The target is probable pectate lyase F from Oomycota.

Target sequence: MVKSFSVAALVATAALALSSQVDAAAMPTGAWPASKGLVQLVAPQVVKAGTTFDGGMKTYELKNVKCQGQKESSKNTMVFLVEPGATLKNVIIGKNQMEGVHCEKHGCTIENVWWTDVCEDALSIKGGSASSVSKVIGGGARYADDKVVQHNGPGTVSIDGFYAEDFGKLYRSCGTCGNVKRKVTVSNVYAVNPKVSLVTVNKNFGDEAKLTNVKVKSSKSKVKVCAWSQGVAKGQGEPKELGDGPSGTLCQYSTSSVKVTK

Starting nanobody, numbered sequentially along the chain: EVQLLESGGGLVQPGGSLRLSCAASGFEFSDYKMYWVRQAPGKGPEWVSTIKRRAEYTYYADSVKGRFTISRDNSKNTLYLQMNSLRAEDTAVYYCAKQSPWSDSNGFDYRGQGTLVTVSS

Folding the sequences together gives this model.
Amino acid sequence: MVKSFSVAALVATAALALSSQVDAAAMPTGAWPASKGLVQLVAPQVVKAGTTFDGGMKTYELKNVKCQGQKESSKNTMVFLVEPGATLKNVIIGKNQMEGVHCEKHGCTIENVWWTDVCEDALSIKGGSASSVSKVIGGGARYADDKVVQHNGPGTVSIDGFYAEDFGKLYRSCGTCGNVKRKVTVSNVYAVNPKVSLVTVNKNFGDEAKLTNVKVKSSKSKVKVCAWSQGVAKGQGEPKELGDGPSGTLCQYSTSSVKVTK
Amino acid sequence: EVQLLESGGGLVQPGGSLRLSCAASGFEFSDYKMYWVRQAPGKGPEWVSTIKRRAEYTYYADSVKGRFTISRDNSKNTLYLQMNSLRAEDTAVYYCAKQSPWSDSNGFDYRGQGTLVTVSS
Repeated sequence: MVKSFSVAALVATAALALSSQVDAAAMPTGAWPASKGLVQLVAPQVVKAGTTFDGGMKTYELKNVKCQGQKESSKNTMVFLVEPGATLKNVIIGKNQMEGVHCEKHGCTIENVWWTDVCEDALSIKGGSASSVSKVIGGGARYADDKVVQHNGPGTVSIDGFYAEDFGKLYRSCGTCGNVKRKVTVSNVYAVNPKVSLVTVNKNFGDEAKLTNVKVKSSKSKVKVCAWSQGVAKGQGEPKELGDGPSGTLCQYSTSSVKVTK
Repeated sequence: EVQLLESGGGLVQPGGSLRLSCAASGFEFSDYKMYWVRQAPGKGPEWVSTIKRRAEYTYYADSVKGRFTISRDNSKNTLYLQMNSLRAEDTAVYYCAKQSPWSDSNGFDYRGQGTLVTVSS
């Protein structure tokens, strides 16, 4: 029985049990972490498969890149490139960059990572398979005019314990990246002033979104929590808006699981 | 509902300058990226420039870099394009366009009727 949960056991193991408890499920307060230093990289930092990069809550950015928009001559404008099975943790992404963090083959863990001022997308999840899972645990992002998390490949993205402020969409299932099923779960998220939606998914691609314990603060009278579009094949135009709101497996939430206040 | 009204076009000599304006209404202007797109006679639409909602970043097609400047005044709901060192190939109808919230990146869902720029000696 969890309620009688060995309060005595927790007290008895206070020195030992504390190291085993991760509170990634906690609702963020909106507090922003203090930077413990500045690292200006000359090239993107690769986090190799199966390894962990712990940035010590320092601010990481690129030495010779500013957010200048669509520059096709350079490919190396992300700060971190994370390989499958790798973990990036305890990092603040500075503003001198363009493409934030790339998870190039899905299967990434992004833990306690904070984007100070998003230039392009904050996090791009690419590749993988229907069984691939990438996790965003803790952290936060500000000022993503379009998207915080862009999900291009198939598979599942889990967003838990995240703070988002002044953004277009928290999560976008790519509407032009191919007719493959994408899933998102959003839990323990505090979102402030979404401009478009929390999540936008493609109905015709069979997408699924589930939101639990989400708090939204917005100056707008109407907030789209889960919106859906008609996705299209690459080169076949733009996705078309179809609707928003709770809808079967496509958009799984209720007013008890997502609270919107002004 | 959504309205975008371009103005400031006209006939100008090569090397000349024009400033285009786009008055926006029917939506919260400061919430969206805005674009300039042009269409020359007999050609398809061509993206010219993009500006983010707080004007903190601007982007340009290679064909106009260094000559054109996009700007916005969110207090007046107005988008601008300053065009300098104009060339004959800049002759086109210029449209302002509003970011589509449903697109993945650079899509737009509304544009105005356009303003004609003719660069001719």

All structures and binding effects described here are computed, and none has been tested by experiment.

## Variant 1: R53Y/Y59R/S103R

R53Y/Y59R/S103R is predicted to be a neutral change. The binder's Tyr53 still lies against target Asp145 but lacks the arginine's salt bridge. Arg59 trades packing against target Gln68 and Gly69 for an ion pair with Glu120, and Arg103 replaces a hydrogen bond to target Glu238 with a salt bridge. Gains and losses may cancel, and the starting design remains the current lead.

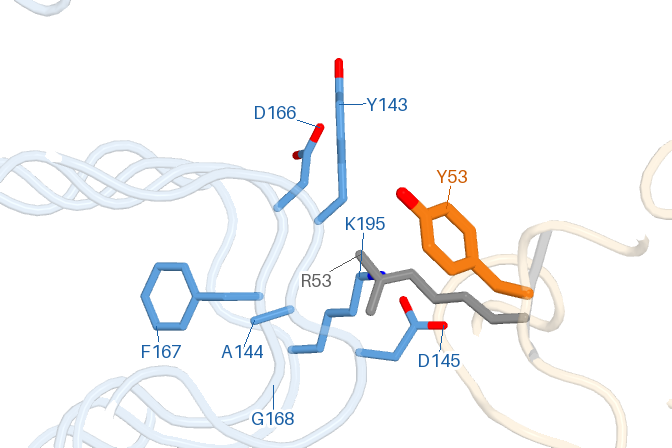
R53Y, with the old side chain gray, the new one orange and target residues, including Asp145 and Asp166, blue. In every panel, a dashed line is a polar contact in that particular model; the text goes by what most predictions agree on, which may be fewer bonds.

## Variant 2: K52R/W102Y

K52R/W102Y merits attention because it improves predicted binding. In CDR2, Lys52 hydrogen-bonds to the target backbone at Val118 and Cys119, whereas the broader guanidinium of Arg52 bridges target Asp117 and Asp145 and bonds to the backbone of Val118 and Tyr143. In CDR3, Tyr102 retains the tryptophan's contacts with target Glu241. Charge pairing is a plausible cause, although neither swap is isolated. Both are carried forward.

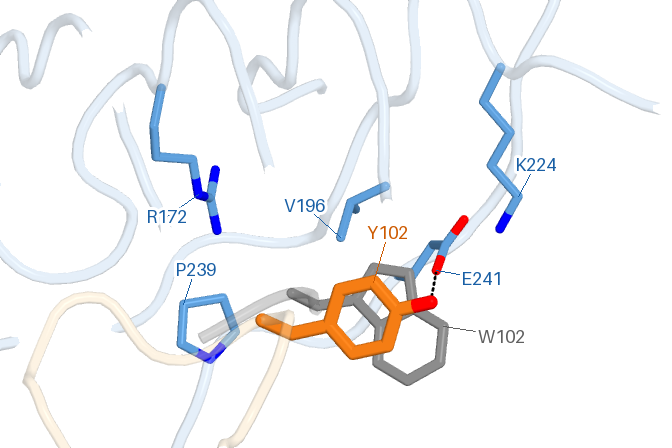
W102Y beside target Arg172, Val196 and Glu241.

## Variant 3: R53L

The computed effect of R53L on binding is neutral. The binder gives up the salt bridges from Arg53 to target Asp145 and Asp166, and the leucine instead rests against target Asp145 and Lys195. A positive charge therefore seems dispensable here. The swap is not retained.

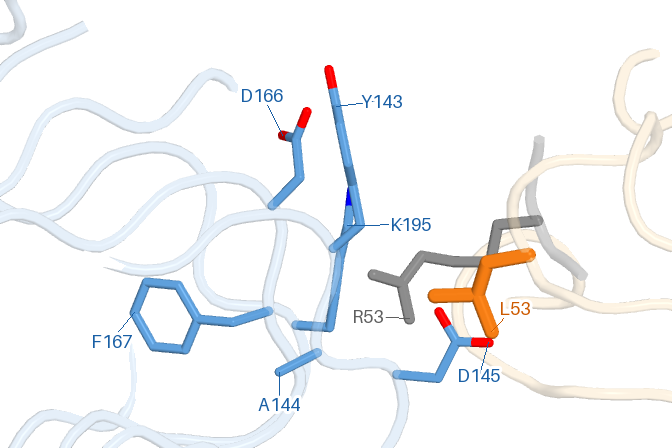
R53L near target Asp145, Asp166 and Lys195.

## Variant 4: K33S/Y59Q/S103R

Should the binder carry K33S/Y59Q/S103R, its affinity is expected to fall sharply. No reliable pose emerges, so the new contacts are unknown. In the current lead, Lys33 pairs with target Asp145 and Tyr59 covers the target loop from Cys67 to Gly69. Since variant 1 tolerates S103R and another replacement of Tyr59, suspicion falls on K33S, without proof.

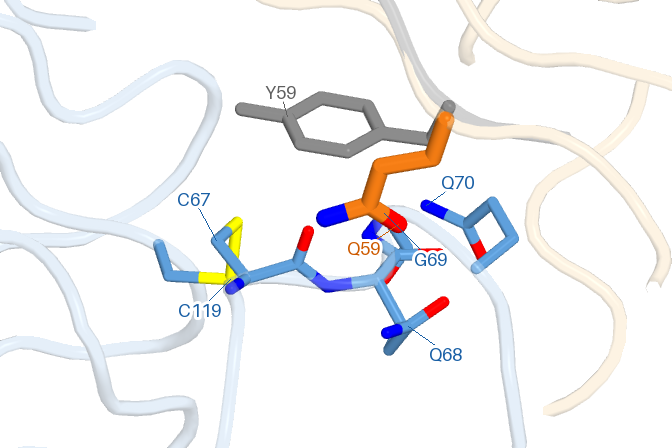
Y59Q laid onto the earlier pose, beside target Cys67, Gln68 and Gly69.

## Variant 5: R53V

With R53V, the modelled interaction gains strength over the current lead. Val53 forfeits the arginine's salt bridges but still packs against target Asp145 and hydrogen-bonds to it through the binder's main chain. Because leucine brings no gain, hydrophobicity alone is an unlikely explanation, and a short, β-branched side chain may simply fit better. This variant becomes the current lead.

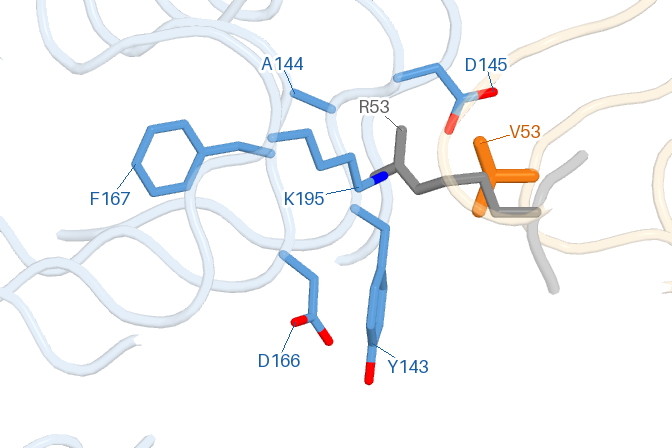
R53V near target Tyr143, Asp145 and Asp166.

## Variant 6: D31E/R54N/P101E

D31E/R54N/P101E is predicted to give a far worse binder, which cannot be placed with confidence. The swaps remove Arg54, which pairs with target Asp117 and lies against Tyr143, and Pro101, which rests on target Val196. They also lengthen the acidic side chain facing target Lys195 and Lys220. A lost ion pair and a new charge beside a nonpolar residue could both contribute.

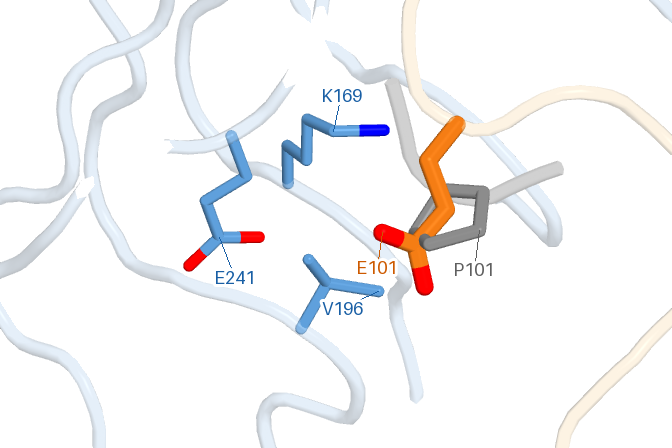
P101E with target Lys169, Val196 and Glu241.

## Variant 7: D109N

D109N is of interest because it leaves predicted binding about level while the pose shifts. The binder's Asp109 has no persistent partner, and Asn109 only grazes target Gly235 and Gly237. The binder gains packing through Tyr32 and Tyr110 but loses the contacts of Pro101 and a main-chain bond from Tyr102, perhaps an even exchange. The current lead stands.

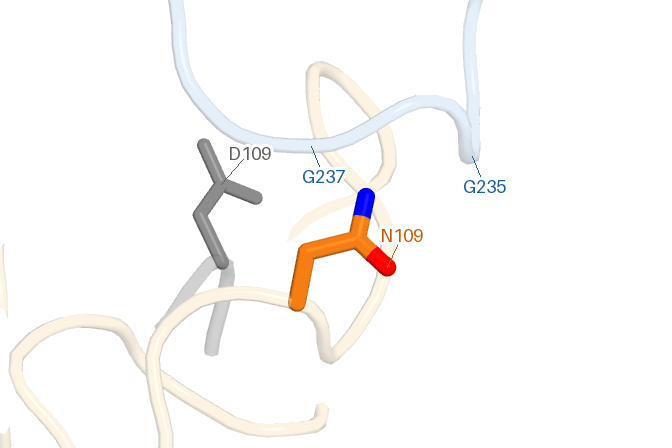
D109N near target Gly235 and Gly237, with the old binder laid onto the new pose.

## Variant 8: Y32F/R54N/P101L

The predicted effect of Y32F/R54N/P101L on binding is strongly negative. Leu101 preserves the proline's contacts with target Lys169 and Val196, and Phe32 loses only a marginal one. Asn54, however, no longer engages target Asp117 or Tyr143, and the binder's neighbouring Val53 leaves target Asp145. R54N, shared with variant 6, is the likeliest cause, though it is never tested alone.

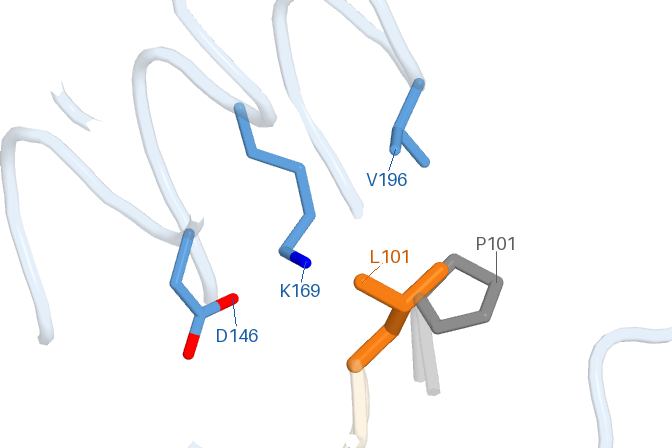
P101L beside target Asp146, Lys169 and Val196.

## Variant 9: S100D/Y102W/D109N

If the binder carries S100D/Y102W/D109N, its computed affinity rises. The restored Trp102 lacks the tyrosine's hydrogen bond to target Glu241, but its larger ring spreads over target Val196 and Ala227 as well as Thr200 and Glu241. The binder's Asp100 and Asn109 make little or no contact. Broader packing may explain the gain, although indirect effects on CDR3 cannot be excluded. All three swaps enter the current lead.

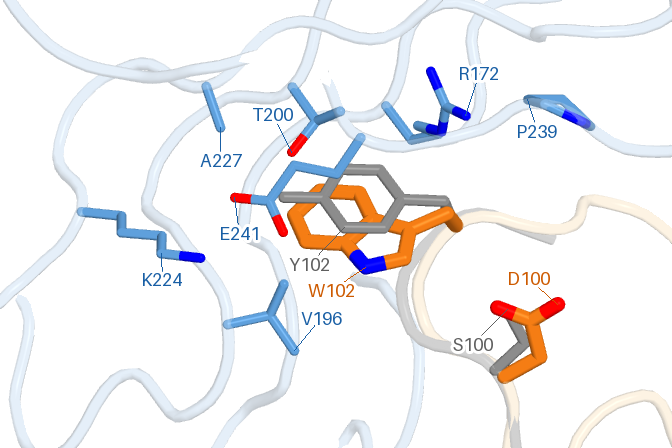
Y102W and S100D with target Val196, Thr200, Ala227 and Glu241.

## Variant 10: S105H/N106L/G107V

The S105H/N106L/G107V variant makes a stronger predicted interaction than the current lead. His105 keeps the serine's hydrogen bond to target Glu238, Leu106 exchanges a main-chain bond to target Gln70 for packing, and Val107 leans on target Glu238 where glycine makes no lasting contact. Covering the aliphatic portions of these polar side chains may be the benefit. The swaps are carried forward together.

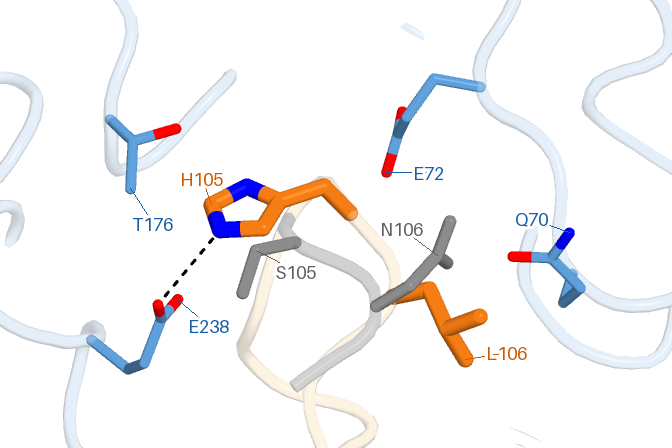
N106L and S105H near target Gln70 and Glu238.

## Variant 11: E28K/Q99N

E28K/Q99N is predicted to give a worse binder and is not kept. Asn99, one methylene shorter than glutamine, loses the hydrogen bond to the target backbone at Asp145 and only brushes Asp146. Binder residue 28 remains at the edge of target Lys220, now with a like charge. Either shorter reach or repulsion could be responsible.

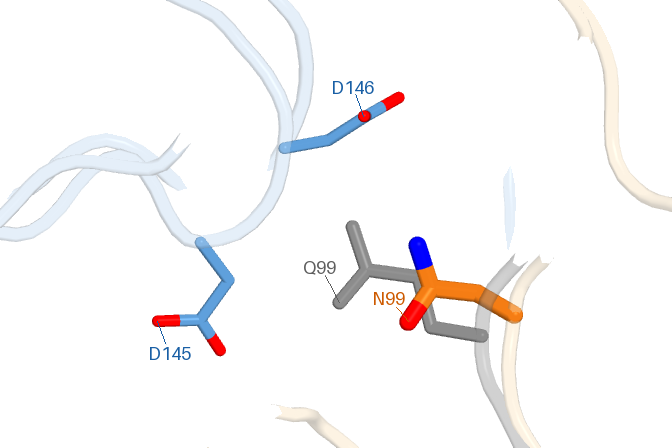
Q99N beside target Asp145 and Asp146.

## Variant 12: K33N/D100V/L106K

K33N/D100V/L106K deserves a look because it severely impairs modelled binding. In the current lead, Lys33 lies against target Asp145 and Leu106 against target Gln70, while Asp100 is peripheral. The variant has no dependable pose, so its contacts cannot explain the decline, but the loss of Lys33 echoes variant 4.

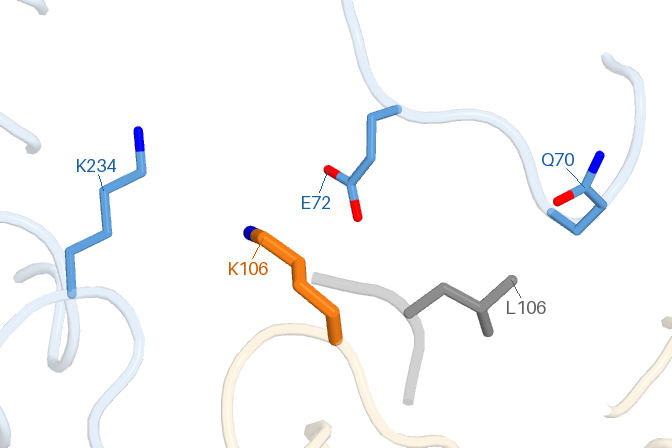
L106K laid onto the earlier pose, near target Gln70, Glu72 and Lys234.

## Variant 13: D31P/Q99I

The effect of D31P/Q99I on computed binding is large and negative. Pro31 cannot form the aspartate's salt bridges with target Lys195 and Lys220, and Ile99 has no amide to offer the target backbone at Asp145. The binder's Asp104 also loses its bond to target Gln150. Polar groups appear to matter at one or both swapped positions.

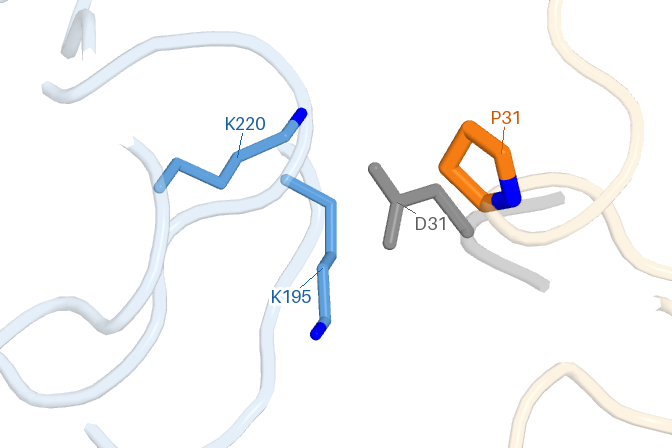
D31P beside target Lys195 and Lys220.

## Variant 14: V53L/Y59W/L106N

Should the binder take on V53L/Y59W/L106N, its affinity is predicted to fall. Trp59 adds a bond to the backbone of target Cys67, and Asn106 adds one to target Gln70. However, Leu53 lacks the valine's main-chain bond to target Asp145, and the binder's Thr50 loses its bond to target Gly69. The result agrees with the earlier preference for valine over leucine, although the other swaps may contribute.

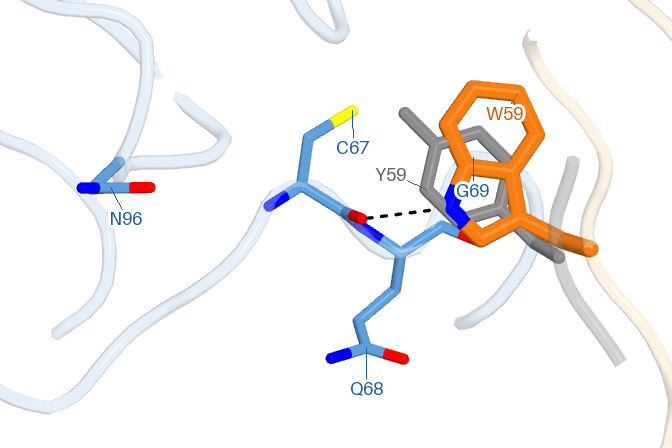
Y59W against target Cys67, Gln68 and Gly69.

## Variant 15: K33R/R52G/N109G

With K33R/R52G/N109G, the modelled interaction loses much strength against the current lead. Arg33 gains salt bridges to target Glu120 and Asp145, but Gly52 abandons the arginine's network with target Asp117, Val118, Tyr143 and Asp145. Gly109 gives up only a glancing contact. Extra ion pairs at binder position 33 apparently cannot replace those at 52.

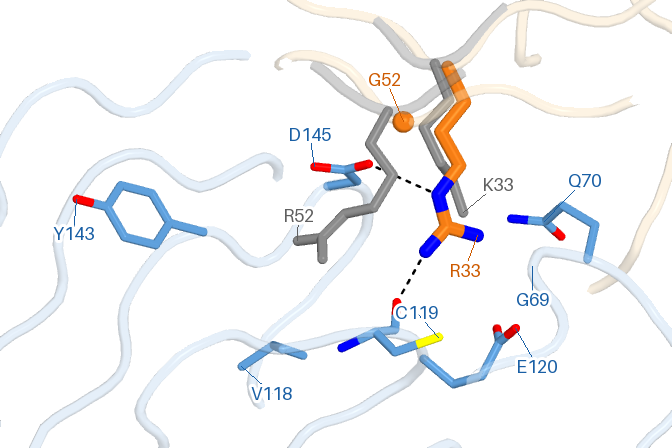
K33R and R52G among target Val118, Glu120, Tyr143 and Asp145.

## Variant 16: D31A/R52S/V107A

D31A/R52S/V107A is expected to give a far worse binder. Ala31 and Ala107 still touch target Lys195 and Glu238, respectively, but the salt bridges of the binder's Asp31 disappear, and Ser52 scarcely reaches target Asp145. The binder's Glu56 also comes close to the like-charged target Asp117. Lost charge complementarity is a likely explanation, and the current lead is unchanged.

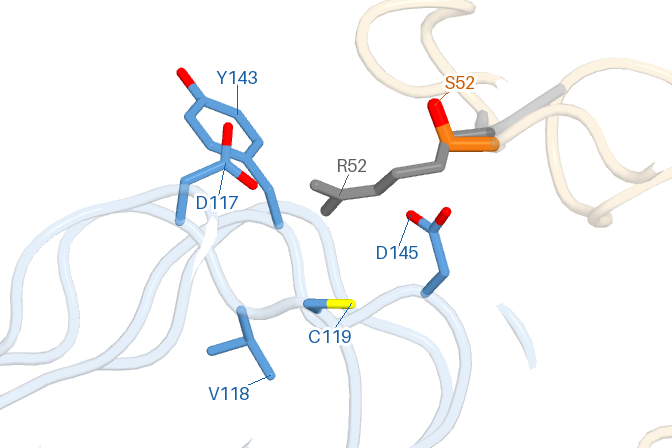
R52S near target Asp117, Tyr143 and Asp145.

## What the predictions favor

The best design is variant 10, predicted to bind far better than the start and modelled with a confident interface. It carries K52R/R53V/S100D/S105H/N106L/G107V/D109N.

Final sequence: EVQLLESGGGLVQPGGSLRLSCAASGFEFSDYKMYWVRQAPGKGPEWVSTIRVRAEYTYYADSVKGRFTISRDNSKNTLYLQMNSLRAEDTAVYYCAKQDPWSDHLVFNYRGQGTLVTVSS

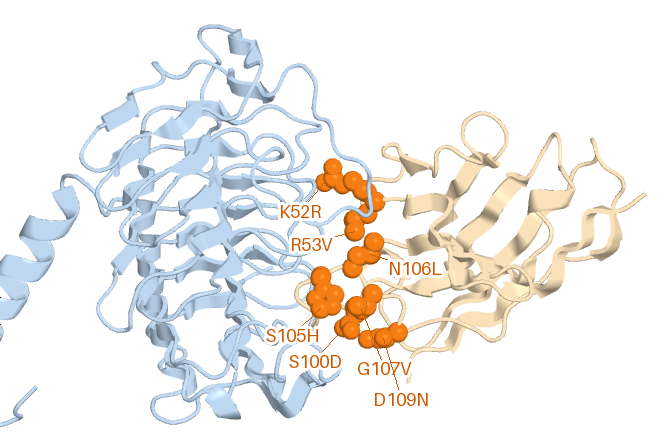
The final complex, with the target pale blue, the binder pale orange and side chains that differ from the start as orange spheres.

The predictions favor arginines at binder positions 52 and 54, facing the acidic target patch of Asp117 and Asp145, with a compact valine between them. The binder's Lys33 and Gln99 support this region, while its Asp31 complements target Lys195 and Lys220 and its Tyr59 covers the target loop at Cys67 to Gly69.

In CDR3, the favored arrangement places Pro101 and a large aromatic residue at 102 over the target surface around Val196, with Asp104 bonding to target Gln150 and Thr176. Hydrogen-bond donors at 103 and 105 meet target Glu238, and aliphatic side chains at 106 and 107 cover target Gln70 and Glu238.

The models disfavor variants that shorten the binder's Lys33, Arg52, Arg54 or Gln99, or remove the charge of Asp31. These warnings rest on combined swaps, and valine at 53 is the only predicted gain shown in isolation.